The target is the NTF2-related export protein of tetrapods.

Target sequence: MAMAVDFKTYADQACKAAEEFVNIYYETMDKRRRALIRLYLDKATLVWNGNVVTGRDDLNNFFEMLPSSEFQVNMLDCQPVHEQATPSQNTVLVVTSGTVKFDGNRQHYFNQNFLLTAQATPTSTVWKIASDCFRFQDWDNN

Starting nanobody, numbered sequentially rather than by an antibody scheme: QVQLVESGGGLVQAGGSLRLSCAASGSIAGAYLLGWYRQAPGKQRELVAAINREGRLMYADSVKGRFTLSRDNAKNTVYLQMNSLKPEDTAVYYCNVFSDRDYWGQGTQVTVSS

The predicted pose of the binder on its target:
């Protein structure tokens, strides 16, 4: 029947969830770093400035190695991933950009991409990161 | 302006050891992160070992217990002691210093023969 005929409503709901996720993500990264890993799937992969880190344990160790951060997100784009690309999975592509300071020092521009997937819990739907690509935008252009 | 030069690579039989050195042209004492990455043919570059400014160490699961990262701030040098080498460790090894910028060396080849 007309189960998914209203793609606009689905896309609006997915992007609202993505905005809420992004707010949680960067607040967690800045203020509750130890909890950040809870936002990632067990086999999630990070590409950090071209370098691969795979799996929850290595990701957790990597993030805890980074200095204290202060992120400011200036732009956010999101879209549901087409079913042909991720069959039977509810996934959303999220792109953020903005600035970050480490240890209160010099500001850097960044771009980050998340592939989020929905996981059901007994009480709610929880979004988790499957893939994460992060890059500073002001390092290698000079 | 920091330049990084790796050395100590070469050919070694499985089970052997190598010590890689990374000499920096400037101070590394204030770096947020110092480390070694490696890239094998046809693969993405991956983290091998890192140490942060507070002295916390991280090792990839594939090298834990076999590799040891250390540094000598007085000599502006980062080391990677690699023991019990396996053919799977064959790669170009890169030194990285993350400070005001992300500095990379040119790499040193490590080849482990079976």
């Amino acid at each position: 029947m007309a189960m998914a005929v209203d793609f606009k409503t689905y896309a609006d709901q997915a992007c609202k969830a993505a905005e809420e996720f992004v707010n949680i993500y960067y607040e967690t990264m800045d203020k509750r770093r130890r909890a950040l890993i809870r936002l990632y799937l067990d086999k999630a992969t990070l590409v950090w400035n071209g370098n691969v880190v795979t799996g929850r344990d290595d990701l957790n160790n990597f993030f805890e190695m980074l200095p204290s951060s202060e992120f400011q997100v200036n732009m956010l784009d999101c879209q549901p991933v087409h079913e042909q690309a991720t069959p039977s999975q509810n996934t959303v592509l999220v792109v953020t950009s903005g600035t970050v300071k480490f240890d209160g020092n010099r500001q850097h521009y960044f771009n980050q991409n998340f592939l989020l997937t929905a996981q059901a819990t007994p009480t709610s739907t929880v979004w988790k990161i499957a893939s994460d690509c992060f890059r500073f935008q002001d390092w290698d252009n000079n | 302006q920091v330049q990084l030069v790796e050395s100590g690579g070469g050919l070694v039989q499985a089970g052997g050891s190598l010590r890689l050195s990374c000499a920096a042209s400037g101070s590394i004492a204030g770096a947020y992160l110092l480390g070694w990455y490696r890239q094998a043919p046809g693969k993405q570059r991956e983290l091998v070992a890192a140490i942060n400014r507070e002295g916390r160490l991280m090792y990839a699961d594939s090298v834990k217990g076999r590799f040891t990262l250390s540094r000598d701030n007085a000599k502006n040098t980062v080391y990677l002691q690699m023991n019990s080498l396996k053919p799977e460790d064959t790669a170009v090894y890169y030194c990285n210093v993350f400070s005001d910028r992300d500095y990379w060396g040119q790499g040193t080849q490590v080849t482990v023969s079976s």

The structures and binding changes described here are computed predictions, not experimental observations.

The first mutant is Tyr32Trp + Arg53His + Asp100His. In the binder, Tyr32 of CDR1 rests against target Pro67 and Asp103 and hydrogen-bonds to Asn105, Arg53 of CDR2 forms a salt bridge with Asp103, and Asp100 of CDR3 grazes His108. Introduced together, these mutations are a large setback for predicted binding. No reliable complex emerges, so the cause cannot be traced.

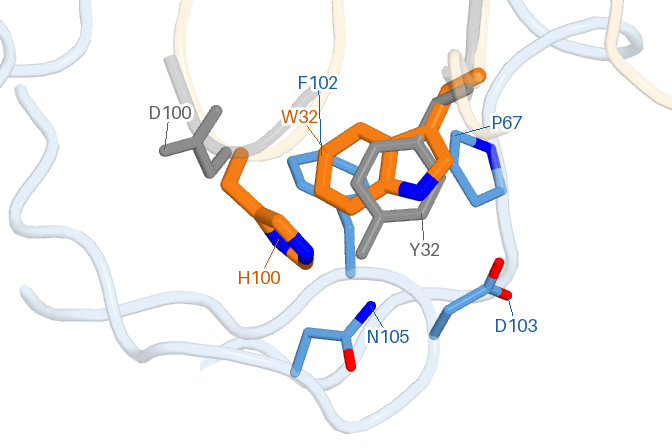
Tyr32Trp and Asp100His near target Pro67, Phe102, Asp103 and Asn105, with old side chains gray, new ones orange and target residues blue. Dashes in these pictures mark polar contacts in a single prediction; a bond that most other predictions lack is treated as absent in the text.

Phe98Gln changes a CDR3 residue that lies against the target's aromatic Phe102, Phe136 and Trp139. Swapped into the starting design, it impairs modelled binding. Glutamine only brushes target Trp48, and binder Tyr32 loses its contacts with Asp103 and Asn105. A polar amide is probably a poor substitute for a ring in this greasy patch.

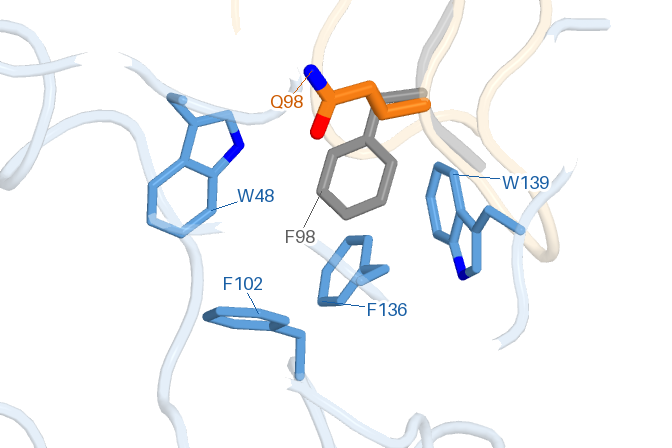
Phe98Gln with target Trp48, Phe102, Phe136 and Trp139.

Phe98Trp puts a larger ring against the same aromatic residues. Here the mutation raises predicted binding and gives us a new working design. Tryptophan keeps the old partners and also reaches target Pro67, likely because the indole covers more of the nonpolar surface. Elsewhere, binder Asp61 and Asp100 gain backbone hydrogen bonds with target Asp58 and Arg106, respectively.

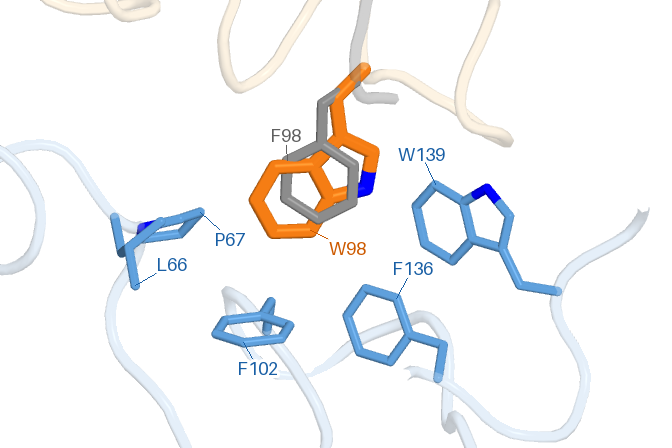
Phe98Trp among target Leu66, Pro67, Phe102, Phe136 and Trp139.

Asn52Met + Met58Ser + Trp98His replaces that tryptophan and two CDR2 residues facing a target helix. Binder Asn52 touches target Met65 and hydrogen-bonds to its backbone, while binder Met58 lies across Asp58, Asn61, Phe62 and Met65. For this mutant, the interface is expected to bind far worse, and its placement is uncertain. Losing a side-chain hydrogen bond and shrinking two hydrophobic residues could all contribute.

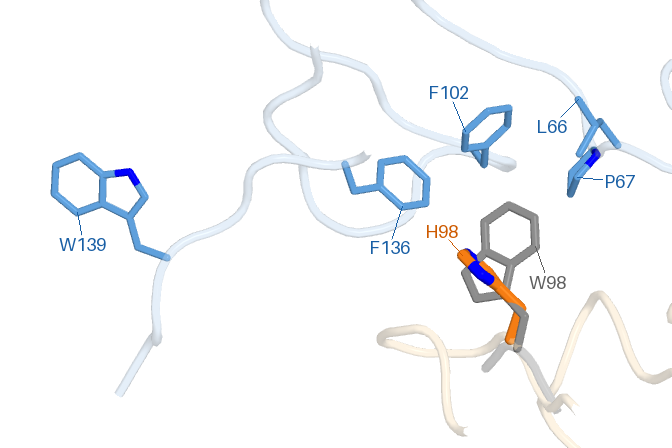
Trp98His with target Leu66, Pro67, Phe102, Phe136 and Trp139.

Leu33Tyr + Arg53Tyr + Leu57Phe introduces three rings. Binder Leu33, in CDR1, sits against target Met65, Leu57 in CDR2 just reaches it, and Arg53 pairs with target Asp103. The combination is a major setback for computed binding. With no dependable docked structure, crowding around Met65 is only a guess.

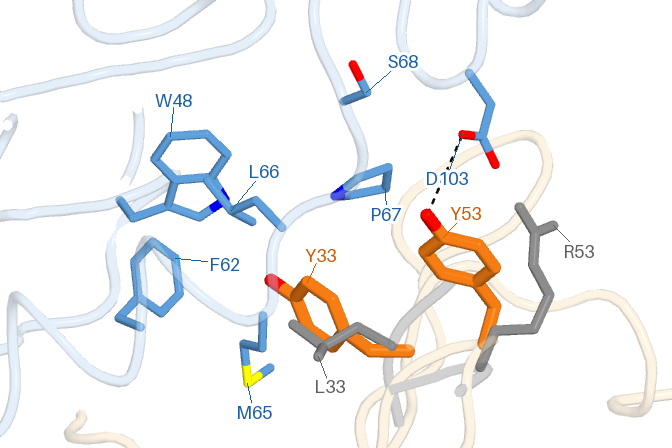
Leu33Tyr and Arg53Tyr near target Trp48, Phe62, Met65, Leu66, Pro67, Ser68 and Asp103.

Ala50Ile enlarges a CDR2 residue that makes only glancing contact with target Met65. Swapped into the working design, it boosts predicted binding and is carried forward alongside Trp98. Isoleucine packs against both Phe62 and Met65 of the helix, and binder Leu47 now meets Phe62 too. The branched side chain seems to fill a hydrophobic gap that alanine leaves open.

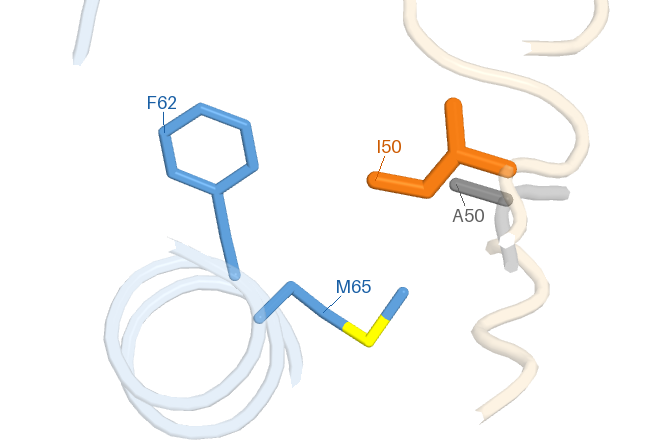
Ala50Ile beside target Phe62 and Met65.

In Gly30Asn + Leu33Met + Arg101Thr, binder Gly30 starts with no consistent partner, Leu33 contacts target Met65, and Arg101 of CDR3 skims target Trp139 and Asn142. Here the mutations keep modelled binding about steady and are not retained. Met33 spreads across target Phe62, Met65 and Leu66, while Asn30 and Thr101 stay peripheral. A flexible nonpolar chain appears acceptable at position 33, though its extra contacts bring this mutant no net gain.

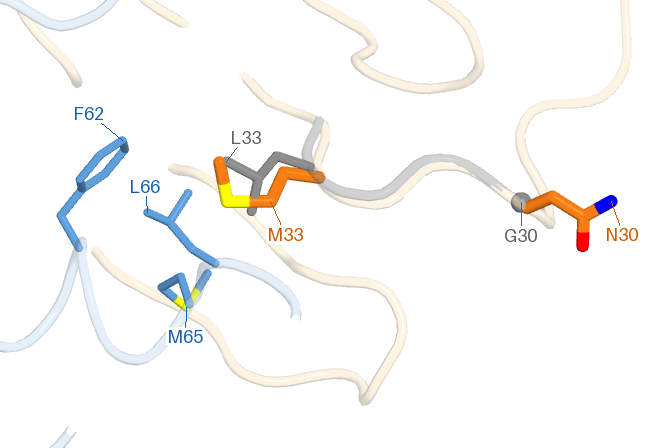
Leu33Met and Gly30Asn, shown with target Phe62, Met65 and Leu66.

Arg53Gly removes the side chain that forms the salt bridge to target Asp103. For this mutant, the interface is predicted to bind much as before, so the working design keeps arginine. Glycine makes no lasting contact, and binder Tyr32 also loses a hydrogen bond to the target Phe102 backbone. The ion pair may barely repay the cost of shedding water, and its loss alone is unlikely to explain the earlier mutants involving Arg53.

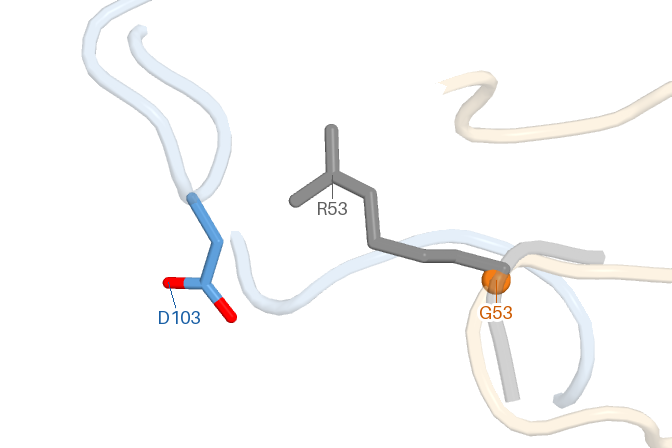
Arg53Gly opposite target Asp103.

Ile50Ala + Met58Ala + Trp98Phe trims the binder at Ile50 and Met58, both on the helix around target Phe62 and Met65, and at Trp98, on the aromatic patch. Introduced into this binder, the set is a severe setback for predicted binding. Ala50 and Ala58 retain only Met65, Phe98 loses Pro67 and Trp139, and binder Leu47 leaves Phe62. Reversing both earlier gains probably accounts for part of the drop, so we cannot tell what Met58Ala costs.

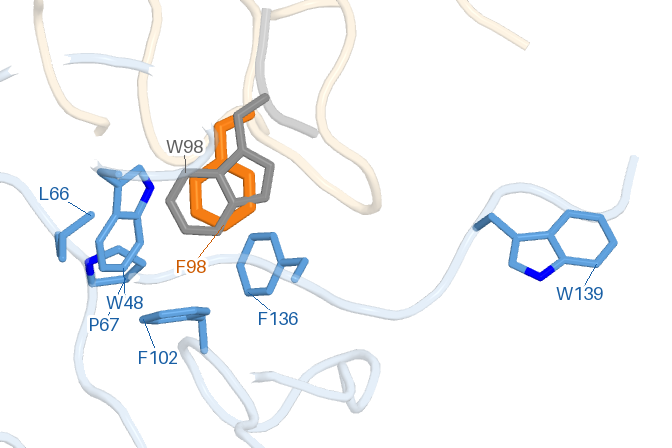
Trp98Phe with target Trp48, Leu66, Pro67, Phe102, Phe136 and Trp139.

Leu33Tyr + Ile51Gly + Arg101Phe alters the binder's Leu33 contact with target Met65, along with the light touches of Ile51 on Met65 and Arg101 on Trp139 and Asn142. Swapped into the working design, it greatly impairs computed binding. Tyr33 trades Met65 for Leu66 and a hydrogen bond to target Trp48, Phe101 meets target Arg106, and binder Leu47 again loses Phe62. Both Tyr33 mutants fare badly, hinting that the ring is too bulky, but neither isolates it. Glycine at 51 might also loosen the base of CDR2.

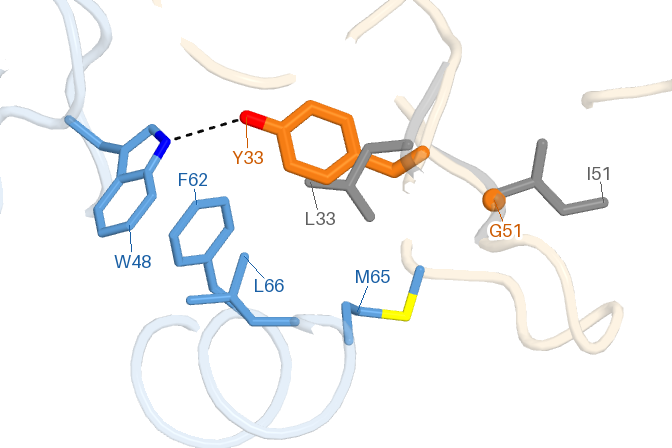
Leu33Tyr and Ile51Gly near target Trp48, Phe62, Met65 and Leu66.

Asn52Trp changes only the binder asparagine that touches target Met65 and bonds to its backbone. Here the mutation sharply lowers predicted binding, leaving no trustworthy binding mode. Together with the earlier mutant carrying methionine, this suggests that position 52 needs a compact polar group at the end of the helix, where larger nonpolar chains may neither fit nor reproduce the bond.

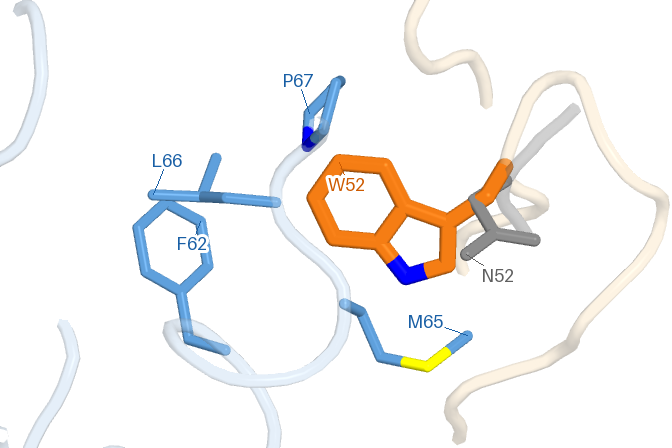
Asn52Trp with target Phe62, Met65, Leu66 and Pro67.

Next comes Tyr32Arg + Arg56Lys + Tyr59Gly. Binder Tyr32 contacts target Pro67 and Asp103 and hydrogen-bonds to Asn105 and the Phe102 backbone. In CDR2, Arg56 leans on target Met65 and Tyr59 grazes target Asp58. For this mutant, the interface is predicted to bind better, and all three mutations join the working design. Arg32 keeps Pro67 and bonds to the Asp103 backbone, Lys56 and Gly59 retain their predecessors' contacts, and binder Asp61 settles against target Asp58. Positive charge near Asp103 may help, but the contacts do not clearly explain the gain or say which mutation supplies it.

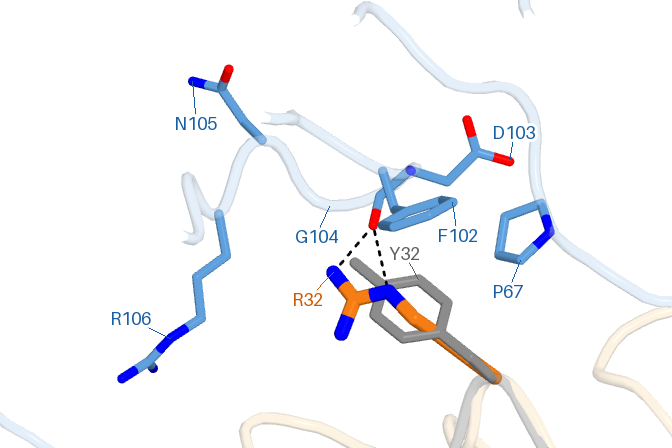
Tyr32Arg beside target Pro67, Phe102, Asp103, Gly104, Asn105 and Arg106.

Met58Leu exchanges the binder methionine spanning target Asp58, Asn61, Phe62 and Met65 for a similarly hydrophobic residue. Introduced into this binder, it is a setback for modelled binding. Leucine keeps the other partners but loses Asp58. Methionine's longer, unbranched chain probably follows the helix more closely.

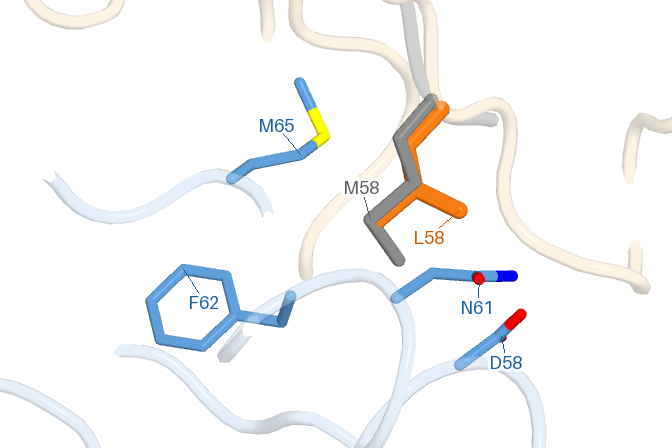
Met58Leu against target Asp58, Asn61, Phe62 and Met65.

In Leu57Ile + Trp98Arg + Asp100Gln, binder Leu57 starts at the fringe of target Met65, Trp98 lies on Pro67, Phe102 and Phe136, and Asp100 has its backbone hydrogen bond with Arg106. Swapped in together, they are expected to impair binding badly, and no convincing complex forms. Placing a charge in the aromatic patch is the likeliest cause, in keeping with Phe98Gln, although it is not tested alone.

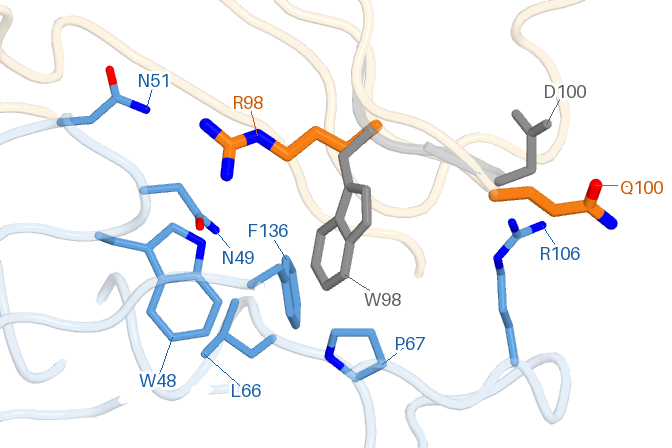
Trp98Arg and Asp100Gln laid onto the earlier design's pose, with target Trp48, Asn49, Asn51, Leu66, Pro67, Arg106 and Phe136.

Ile50Leu + Leu57Glu + Asp100Asn revisits binder Leu57 and Asp100, with their links to target Met65 and Arg106, and adds Ile50, which sits on Phe62 and Met65. Here predicted binding holds roughly steady, and the working design stands. Leu50 keeps only Phe62, Glu57 remains marginal, and Asn100 loses the Arg106 bond. Binder Leu47 and Met58 also lose Phe62 and Asp58, respectively. These losses apparently cost little here, which cautions against blaming Met58Leu's result on the Asp58 contact alone.

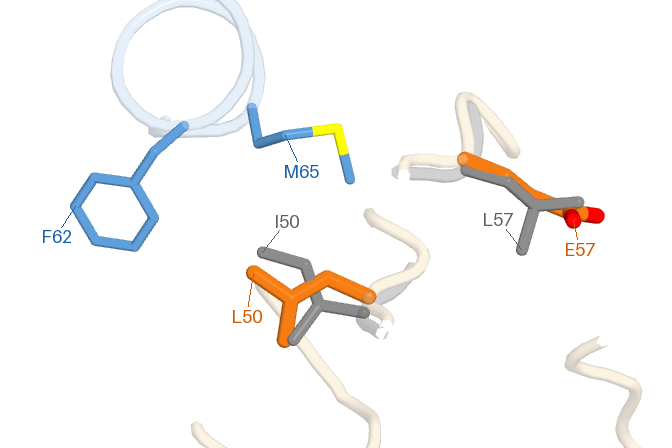
Ile50Leu and Leu57Glu near target Phe62 and Met65.

The best design overall carries Tyr32Arg + Ala50Ile + Arg56Lys + Tyr59Gly + Phe98Trp. It is predicted to bind far better than the starting nanobody, with a confidently modelled interface.

Final sequence: QVQLVESGGGLVQAGGSLRLSCAASGSIAGARLLGWYRQAPGKQRELVAIINREGKLMGADSVKGRFTLSRDNAKNTVYLQMNSLKPEDTAVYYCNVWSDRDYWGQGTQVTVSS

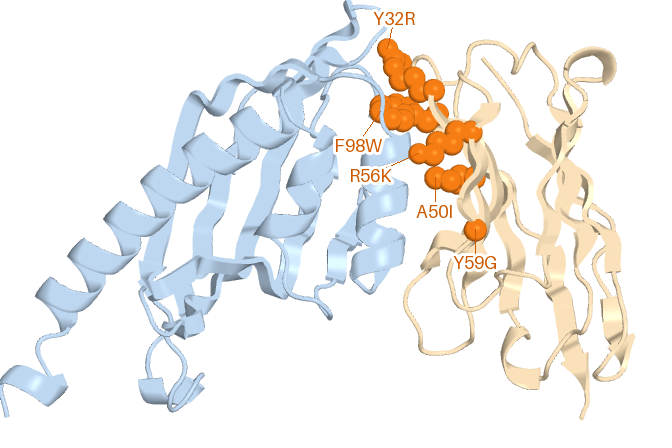
The final complex, with the target pale blue, the binder pale orange and the side chains that differ from the start as orange spheres.

Against this target, the predictions favor close packing on two nonpolar surfaces. The patch of Pro67, Phe102 and Phe136 wants a large aromatic at binder position 98, best of those tried tryptophan. The helix face at Phe62 and Met65 wants isoleucine or perhaps leucine at binder position 50, methionine at 58, leucine or methionine at 33, and a small hydrogen-bonding asparagine at 52. Binder framework residues Tyr37, Gln44, Arg45, Leu47 and Trp104 hold the target strand from Asn51 to Val53, partly through backbone pairing, though their importance is untested.

At the rim, the models accept arginine at binder position 32, have little need for the Arg53 salt bridge, and seem tolerant at 30, 57 and 101. They disfavor polar or charged residues at 98, bulk at 52, shortening the hydrophobic chains on the helix and, less certainly, tyrosine at 33.